Student: How does a nanobody grip a surface that mixes lysine and arginine side chains with exposed loop backbone and small nonpolar patches? That is the problem at this site on a thiamine phosphate synthase/TenI domain-containing protein from Pseudomonadota.

The target is: MTLAEVSTQLNSANNNKLPPIMFLTDEHRVQDPLTICRYLPPGTGIILRDYNSPNRKNLAAQLSKIATKYKLILFVGDDMELALKIGAKGVHYRENTIQGGEARKNTNLIITSSAHSFAAIQKASEAGADAVILSPVFKTKSNLNKAPLGISLFSKWVAKSPLPVYPLGGITSHNAHLLLSSKAAGLAAIEGVVEEFYSPRET

The starting nanobody is: QVQLVESGGGLVQAGGSLRLSCAASGFTISDGSMYWYRQAPGKEREWVAAIRKYRSVTEYADSVKGRFTISRDNAKNTVYLQMNSLKPEDTAVYYCYVKLWENYWGQGTQVTVSA

Here is the predicted structure of the unmutated complex.
Amino acid sequence: MTLAEVSTQLNSANNNKLPPIMFLTDEHRVQDPLTICRYLPPGTGIILRDYNSPNRKNLAAQLSKIATKYKLILFVGDDMELALKIGAKGVHYRENTIQGGEARKNTNLIITSSAHSFAAIQKASEAGADAVILSPVFKTKSNLNKAPLGISLFSKWVAKSPLPVYPLGGITSHNAHLLLSSKAAGLAAIEGVVEEFYSPRET
Amino acid sequence: QVQLVESGGGLVQAGGSLRLSCAASGFTISDGSMYWYRQAPGKEREWVAAIRKYRSVTEYADSVKGRFTISRDNAKNTVYLQMNSLKPEDTAVYYCYVKLWENYWGQGTQVTVSA
Repeated sequence: MTLAEVSTQLNSANNNKLPPIMFLTDEHRVQDPLTICRYLPPGTGIILRDYNSPNRKNLAAQLSKIATKYKLILFVGDDMELALKIGAKGVHYRENTIQGGEARKNTNLIITSSAHSFAAIQKASEAGADAVILSPVFKTKSNLNKAPLGISLFSKWVAKSPLPVYPLGGITSHNAHLLLSSKAAGLAAIEGVVEEFYSPRET
Repeated sequence: QVQLVESGGGLVQAGGSLRLSCAASGFTISDGSMYWYRQAPGKEREWVAAIRKYRSVTEYADSVKGRFTISRDNAKNTVYLQMNSLKPEDTAVYYCYVKLWENYWGQGTQVTVSA
């Protein structure tokens, strides 16, 4: 099964109105997020991370235009002011960075947060998040020092969560089907999205 | 087609109680998190309470914690706000709110707490 097929089944089974797929940018692992977004299914979420990129604000503005054109849902990482300026649909916060008063006040925005523990899920809910991205579910090259949650623990925490939960970390078309037994809201990925939707082998 | 209709507001003396209702149509309330907000005259709208989609986890603003209780009845597709130990500072228009693919607000119901 593809990421798209698995994410659609998870999203529909939980009657979740948020994006089935969350694509996270990464300034080191994803070289051309603008081009990749042209190939994403309509309704896909894009989470702009690239926190240290000197061109971040320009990339955000360009992603906003592409998101409108291709019917994608743009989230800006950590920066509520930038999100509002460019007309993004949401803000994504790194773990424990949500400013709860601002999240509750800005009802027109979708608020997501990273989480690495069940306590972080609870804290994100209390701070006003609409969904969490829980990682790492599988072993990843980018975080060798952190044990993955695995399917069993991930599924246990999702079942107890007050919020919709998206798995992140090592998710590809080869292992996404293992998450069908969970109550996840959809899927989040970085390289796995690029691999499924964008094939620049000829470019 | 999503509609939220609040009721149960009124005039009450300080220390009294009221229960607000929010009848929903055009969607099933168990599919989303449900919220109460309020707006006092000349003030910005502020969050009061939430009941989360999953496990009915409830959350409250510090100003109402311990006095207000949010609940829902899925069979009636209705959300409630039980307000106890009311204070003059609780005087406001109370709004039911849901965030789905878009934002939906009720018309509001007036709560007036006299000293």

Tutor: It has to reconcile charge, hydrogen bonding and shape. Every structure and outcome here comes from comparing computed models, not from measurement. Numbering runs sequentially along each chain, without an antibody scheme.

Student: In the binder, R52 hydrogen-bonds to the backbone of target S125 and A129, Y54 rests on target P162, L163 and P164, and L100 grazes target K17. What does R52M+Y54E+L100P do?

Tutor: The modelled interface deteriorates sharply, leaving no reliable pose. Methionine cannot replace arginine's hydrogen bonds, glutamate lacks the ring, and proline constrains the backbone, so any could be responsible.

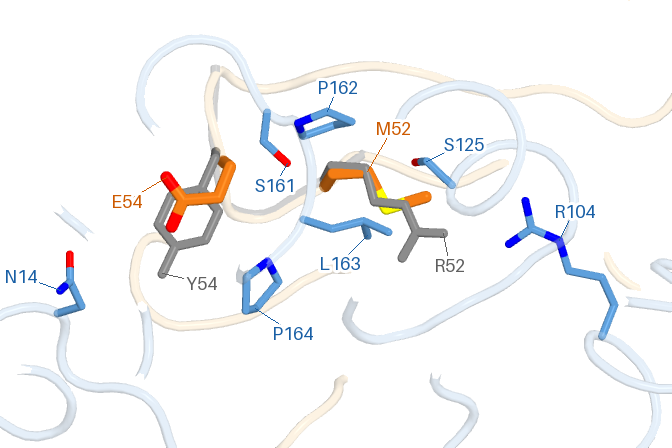
R52M+Y54E overlaid on the earlier pose near target S125 and P162, with old side chains gray, new ones orange and target residues blue. Only one of the repeated predictions is pictured each time, with dashes for its possible hydrogen bonds; the description keeps to bonds found in a majority of the models.

Student: Binder Y97 and N103 both bond to the backbone of target T107, and N103 also to target N108. What about Y54D+Y97K+N103K?

Tutor: A large predicted loss, with no dependable placement. Exchanging two aromatic rings for charges may remove too much contact surface.

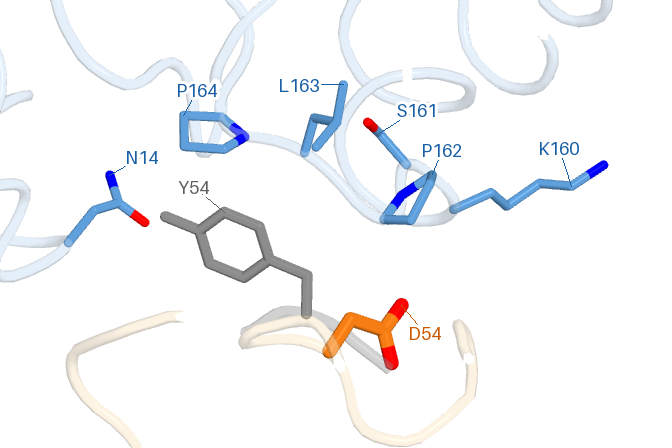
Y54D on the earlier pose, beside target P162, L163 and P164.

Student: Binder D31 bonds to target N15, R55 leans on target K160, and K99 pairs with target D130 and bonds to the L109 backbone. And D31N+R55E+K99H?

Tutor: It is a far poorer predicted binder, of uncertain orientation. Histidine, shorter and mostly neutral, probably cannot keep the salt bridge, though reversing the charge at 55 may also matter.

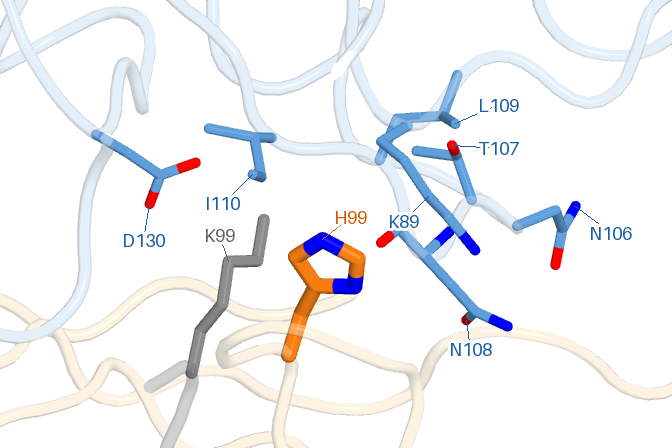
K99H near target L109 and D130.

Student: Binder S33 has no steady partner, K53 bonds to the backbone of target N14 and N15, and V57 touches target P162. How does S33T+K53D+V57T fare?

Tutor: The modelled interface improves, and this becomes the working design. T33 and D53 make no lasting contact, while T57 adds a bond to the P162 backbone. Binder R55 shifts from target K160 to A159, and binder E59 reaches the backbone of target E126. Shedding positive charge near target K17 may help, but the substitutions are not separated.

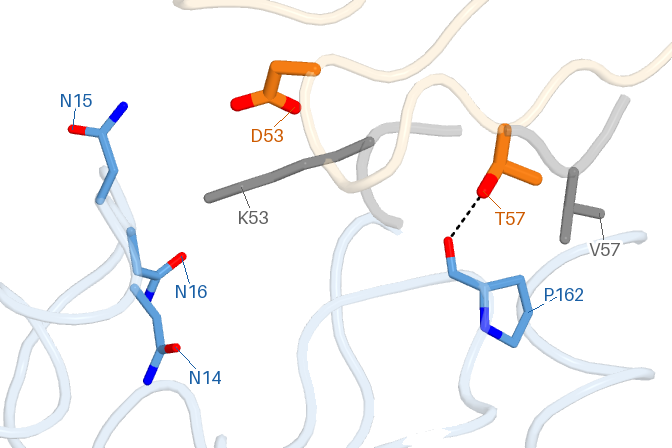
K53D+V57T with target N14, N15 and P162.

Student: A50T+Y54S+Y97E changes an alanine that brushes target R104, plus the tyrosines on the target's proline patch and T107. What follows?

Tutor: It is expected to be a much weaker binder, and its position is unresolved. Neither serine nor glutamate offers tyrosine's flat face, a plausible cause.

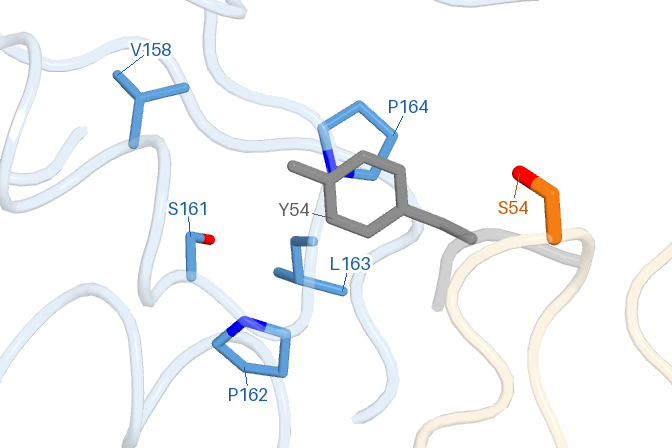
Y54S beside target P162, L163 and P164.

Student: Binder D31 now lies against target K17, while R52 and Y97 retain their backbone bonds. What comes of D31K+R52Y+Y97H?

Tutor: The predicted loss is large, with no trustworthy contacts to read. Lysine may repel K17, and tyrosine probably cannot bridge two backbone groups as arginine does.

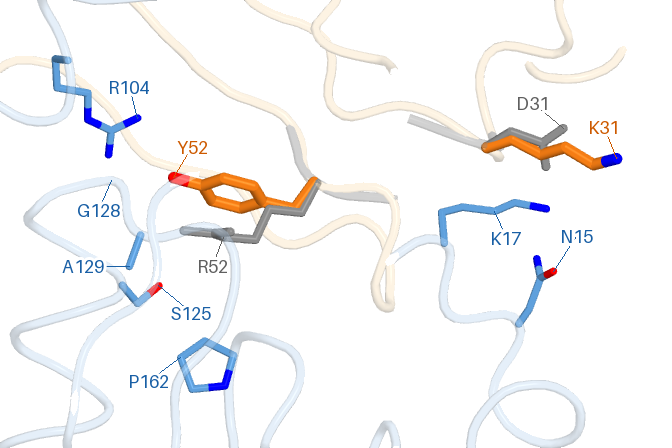
R52Y+D31K superimposed on the earlier pose, with target K17, S125 and A129.

Student: Binder W101 sits against target I73 and I110. Suppose it changes along with those same backbone partners, in R52L+Y97A+W101D?

Tutor: The modelled interface deteriorates greatly, and no clear arrangement emerges. Leucine and alanine side chains cannot hydrogen-bond, and aspartate seems ill suited to two isoleucines.

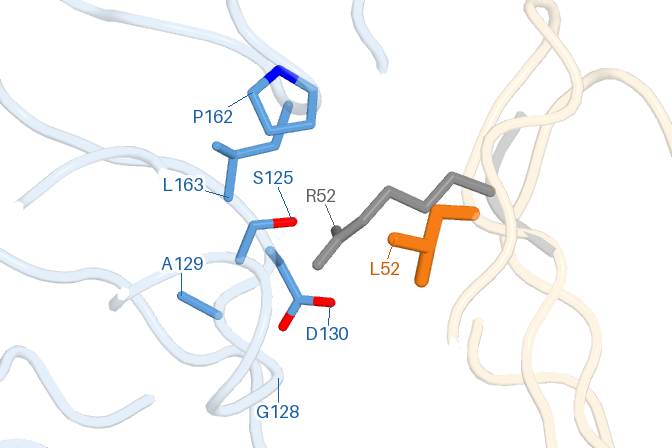
R52L on the earlier pose, near target S125, A129 and L163.

Student: Binder S56 and T58 lack steady contacts, and N103 bonds to target N108. What happens with S56G+T58I+N103G?

Tutor: It is a better predicted binder and becomes the working design. None of the new residues holds the target steadily, and the N108 bond disappears, so the contacts do not explain the gain.

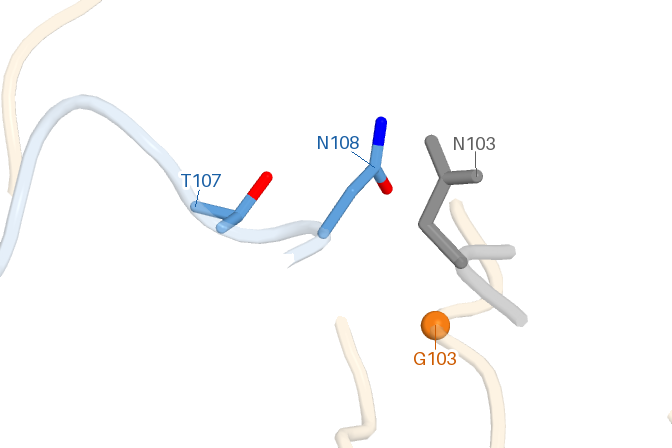
N103G beside target T107 and N108.

Student: Binder R55 now bonds to the backbone of target A159 and S161. How about Y54G+R55F+Y97F, which also alters the tyrosines on the proline patch and T107?

Tutor: That brings a steep predicted loss and no settled pose. Glycine removes the ring at 54, and neither phenylalanine can donate a side-chain hydrogen bond; each may contribute.

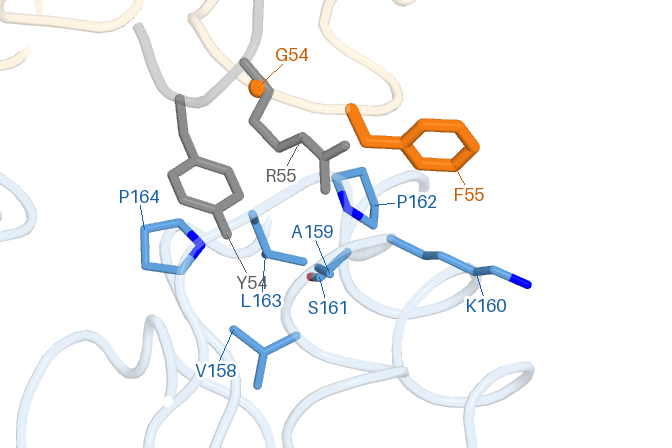
R55F+Y54G overlaid on the earlier pose by target A159, S161 and P162.

Student: Binder I29 and E102 have no regular partners, while T57 touches target P162 and bonds to its backbone. What of I29V+T57V+E102D?

Tutor: A predicted gain, carried forward as the working design. V57 keeps the P162 contact without the bond, and V29 has no steady partner. D102 forms a salt bridge with target K89, which binder W101 now also touches and bonds to through its own backbone. The shorter acid may position this loop better, although it is not tested alone.

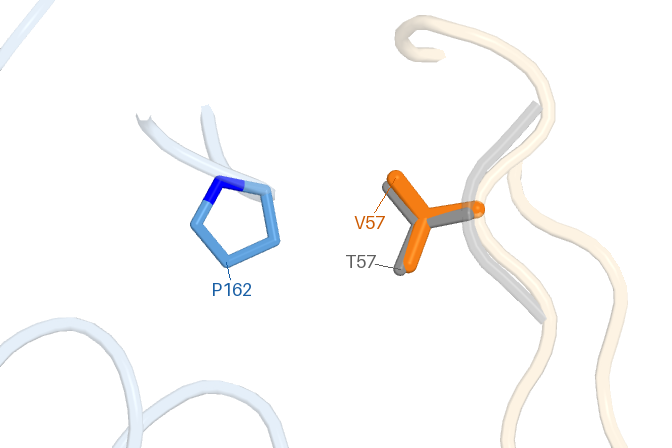
T57V against target P162.

Student: Binder G32 skims target K17, R52 still holds the target backbone, and E59 pairs with target R104 and bonds to S125. Where does G32E+R52A+E59T lead?

Tutor: To a far poorer predicted binder that cannot be placed with confidence. Shortening both 52 and 59 probably dismantles the polar network around S125.

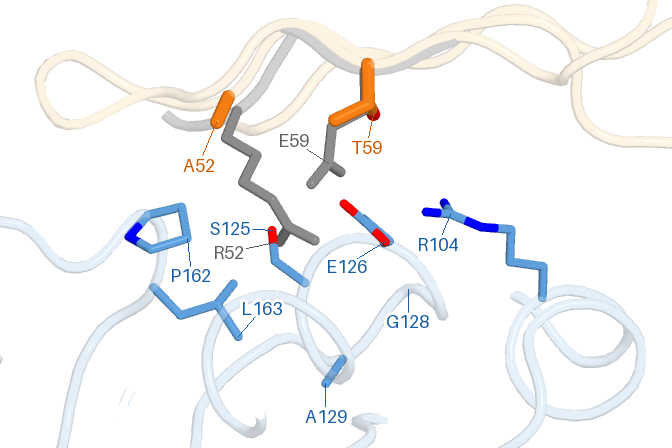
R52A+E59T on the earlier pose, with target R104, S125 and A129.

Student: And Y54W+E59K+D102V, replacing the ring on the proline patch and the acids paired with target R104 and K89?

Tutor: Much weaker binding is expected, with the geometry left uncertain. Neither salt bridge could survive, and lysine would likely repel R104, so this says little about tryptophan itself.

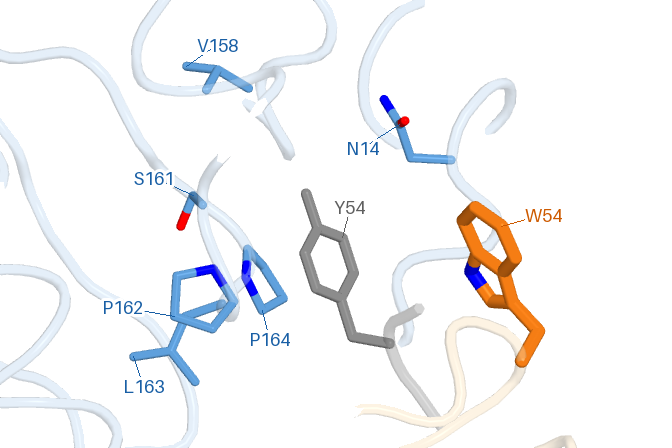
Y54W superimposed on the earlier pose at target P162, L163 and P164.

Student: Binder T33 has no steady contact, D53 just reaches target K17, and D102 pairs with target K89. What does T33S+D53K+D102E do?

Tutor: The modelled interface deteriorates severely. E102 makes no salt bridge, and W101 loses its K89 contacts. S33 remains unengaged, and K53 only brushes target N15 and K17. Glutamate also lacks a partner in earlier designs, suggesting that length matters at 102, though restoring positive charge at 53 may share the blame.

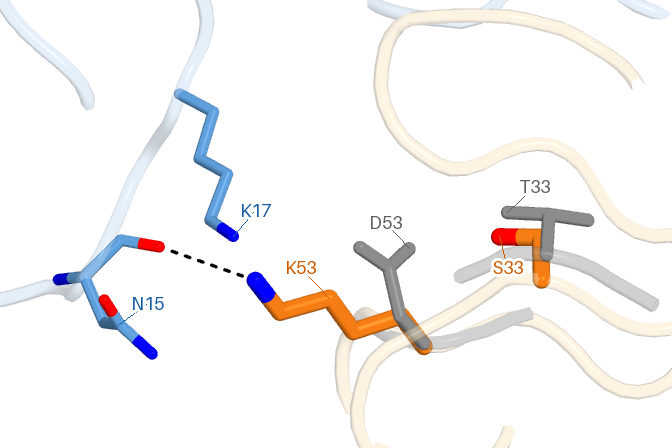
D53K+T33S near target N15 and K17.

Student: Binder R55 bonds to the backbone of target V158, A159 and S161, Y97 to that of T107, and K99 to that of L109 while pairing with D130. What about R55T+Y97L+K99S?

Tutor: The predicted loss is heavy, with no credible pose. Threonine and serine are probably too short for those partners, and leucine has no hydroxyl.

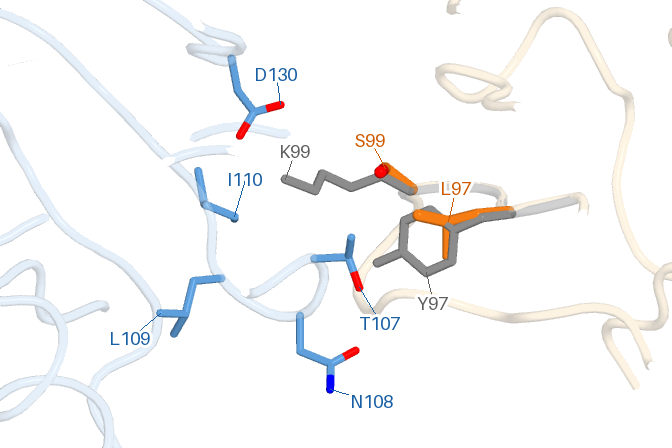
K99S+Y97L on the earlier pose, beside target T107, L109 and D130.

Student: Y54F+R55F+W101E changes the ring on the proline patch, that same arginine, and the tryptophan against target I73, K89 and I110. How does it compare?

Tutor: It is expected to be a far weaker binder, with no reliable placement. Position 54 loses only a hydroxyl, so the missing arginine bonds and tryptophan surface seem likelier causes, though that is unproven.

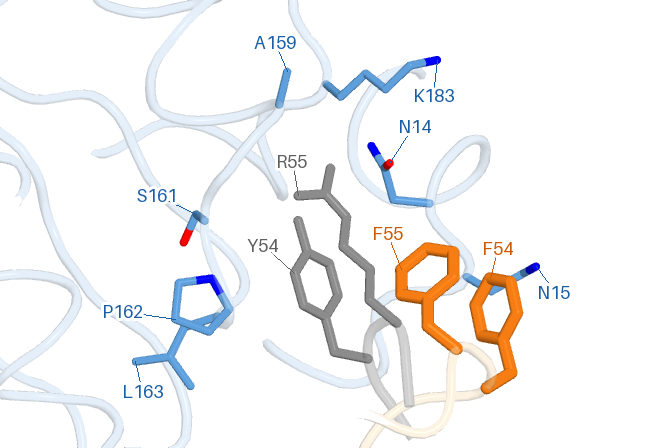
R55F+Y54F overlaid on the earlier pose near target A159, S161 and P162.

Student: Which design comes out best overall?

Tutor: The working design reached with I29V+T57V+E102D, a far better predicted binder than the start, with a confidently modelled interface. Position 57 is valine again, so it carries I29V+S33T+K53D+S56G+T58I+E102D+N103G.

Its sequence is: QVQLVESGGGLVQAGGSLRLSCAASGFTVSDGTMYWYRQAPGKEREWVAAIRDYRGVIEYADSVKGRFTISRDNAKNTVYLQMNSLKPEDTAVYYCYVKLWDGYWGQGTQVTVSA

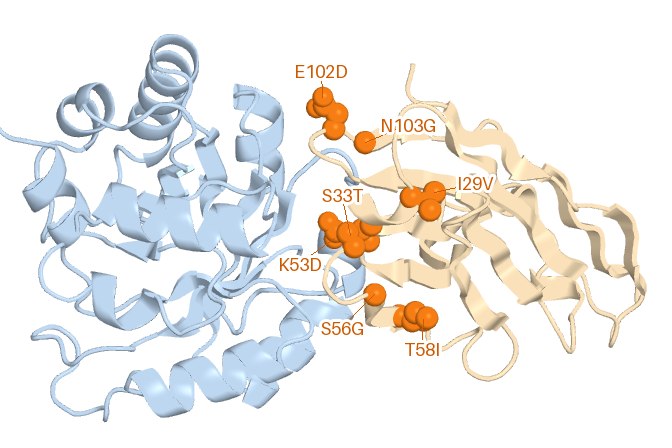
The whole final complex, with the target pale blue, the binder pale orange and side chains that differ from the start as orange spheres.

Student: So what does this target want from a binder?

Tutor: The predictions favor long hydrogen-bond donors that reach its backbone: binder R52 at target S125 and A129, R55 around A159, Y97 at T107, and K99 at L109. They favor nonpolar surface from binder Y54 and V57 at target P162, and from W101 at I73 and I110. Charges are matched, with binder E44, E59, K99 and a short acid at 102 facing target K105, R104, D130 and K89 respectively. The binder's framework aromatics Y37, W47 and W105 cover target R104 and T107, though they, like E44, are never varied.

The predictions disfavor removing those donors, trading rings for small or charged residues, and possibly placing lysine near target K17. Because substitutions always come in groups, these assignments are inferences, but every predicted gain leaves the main anchors intact and adjusts the positions around them.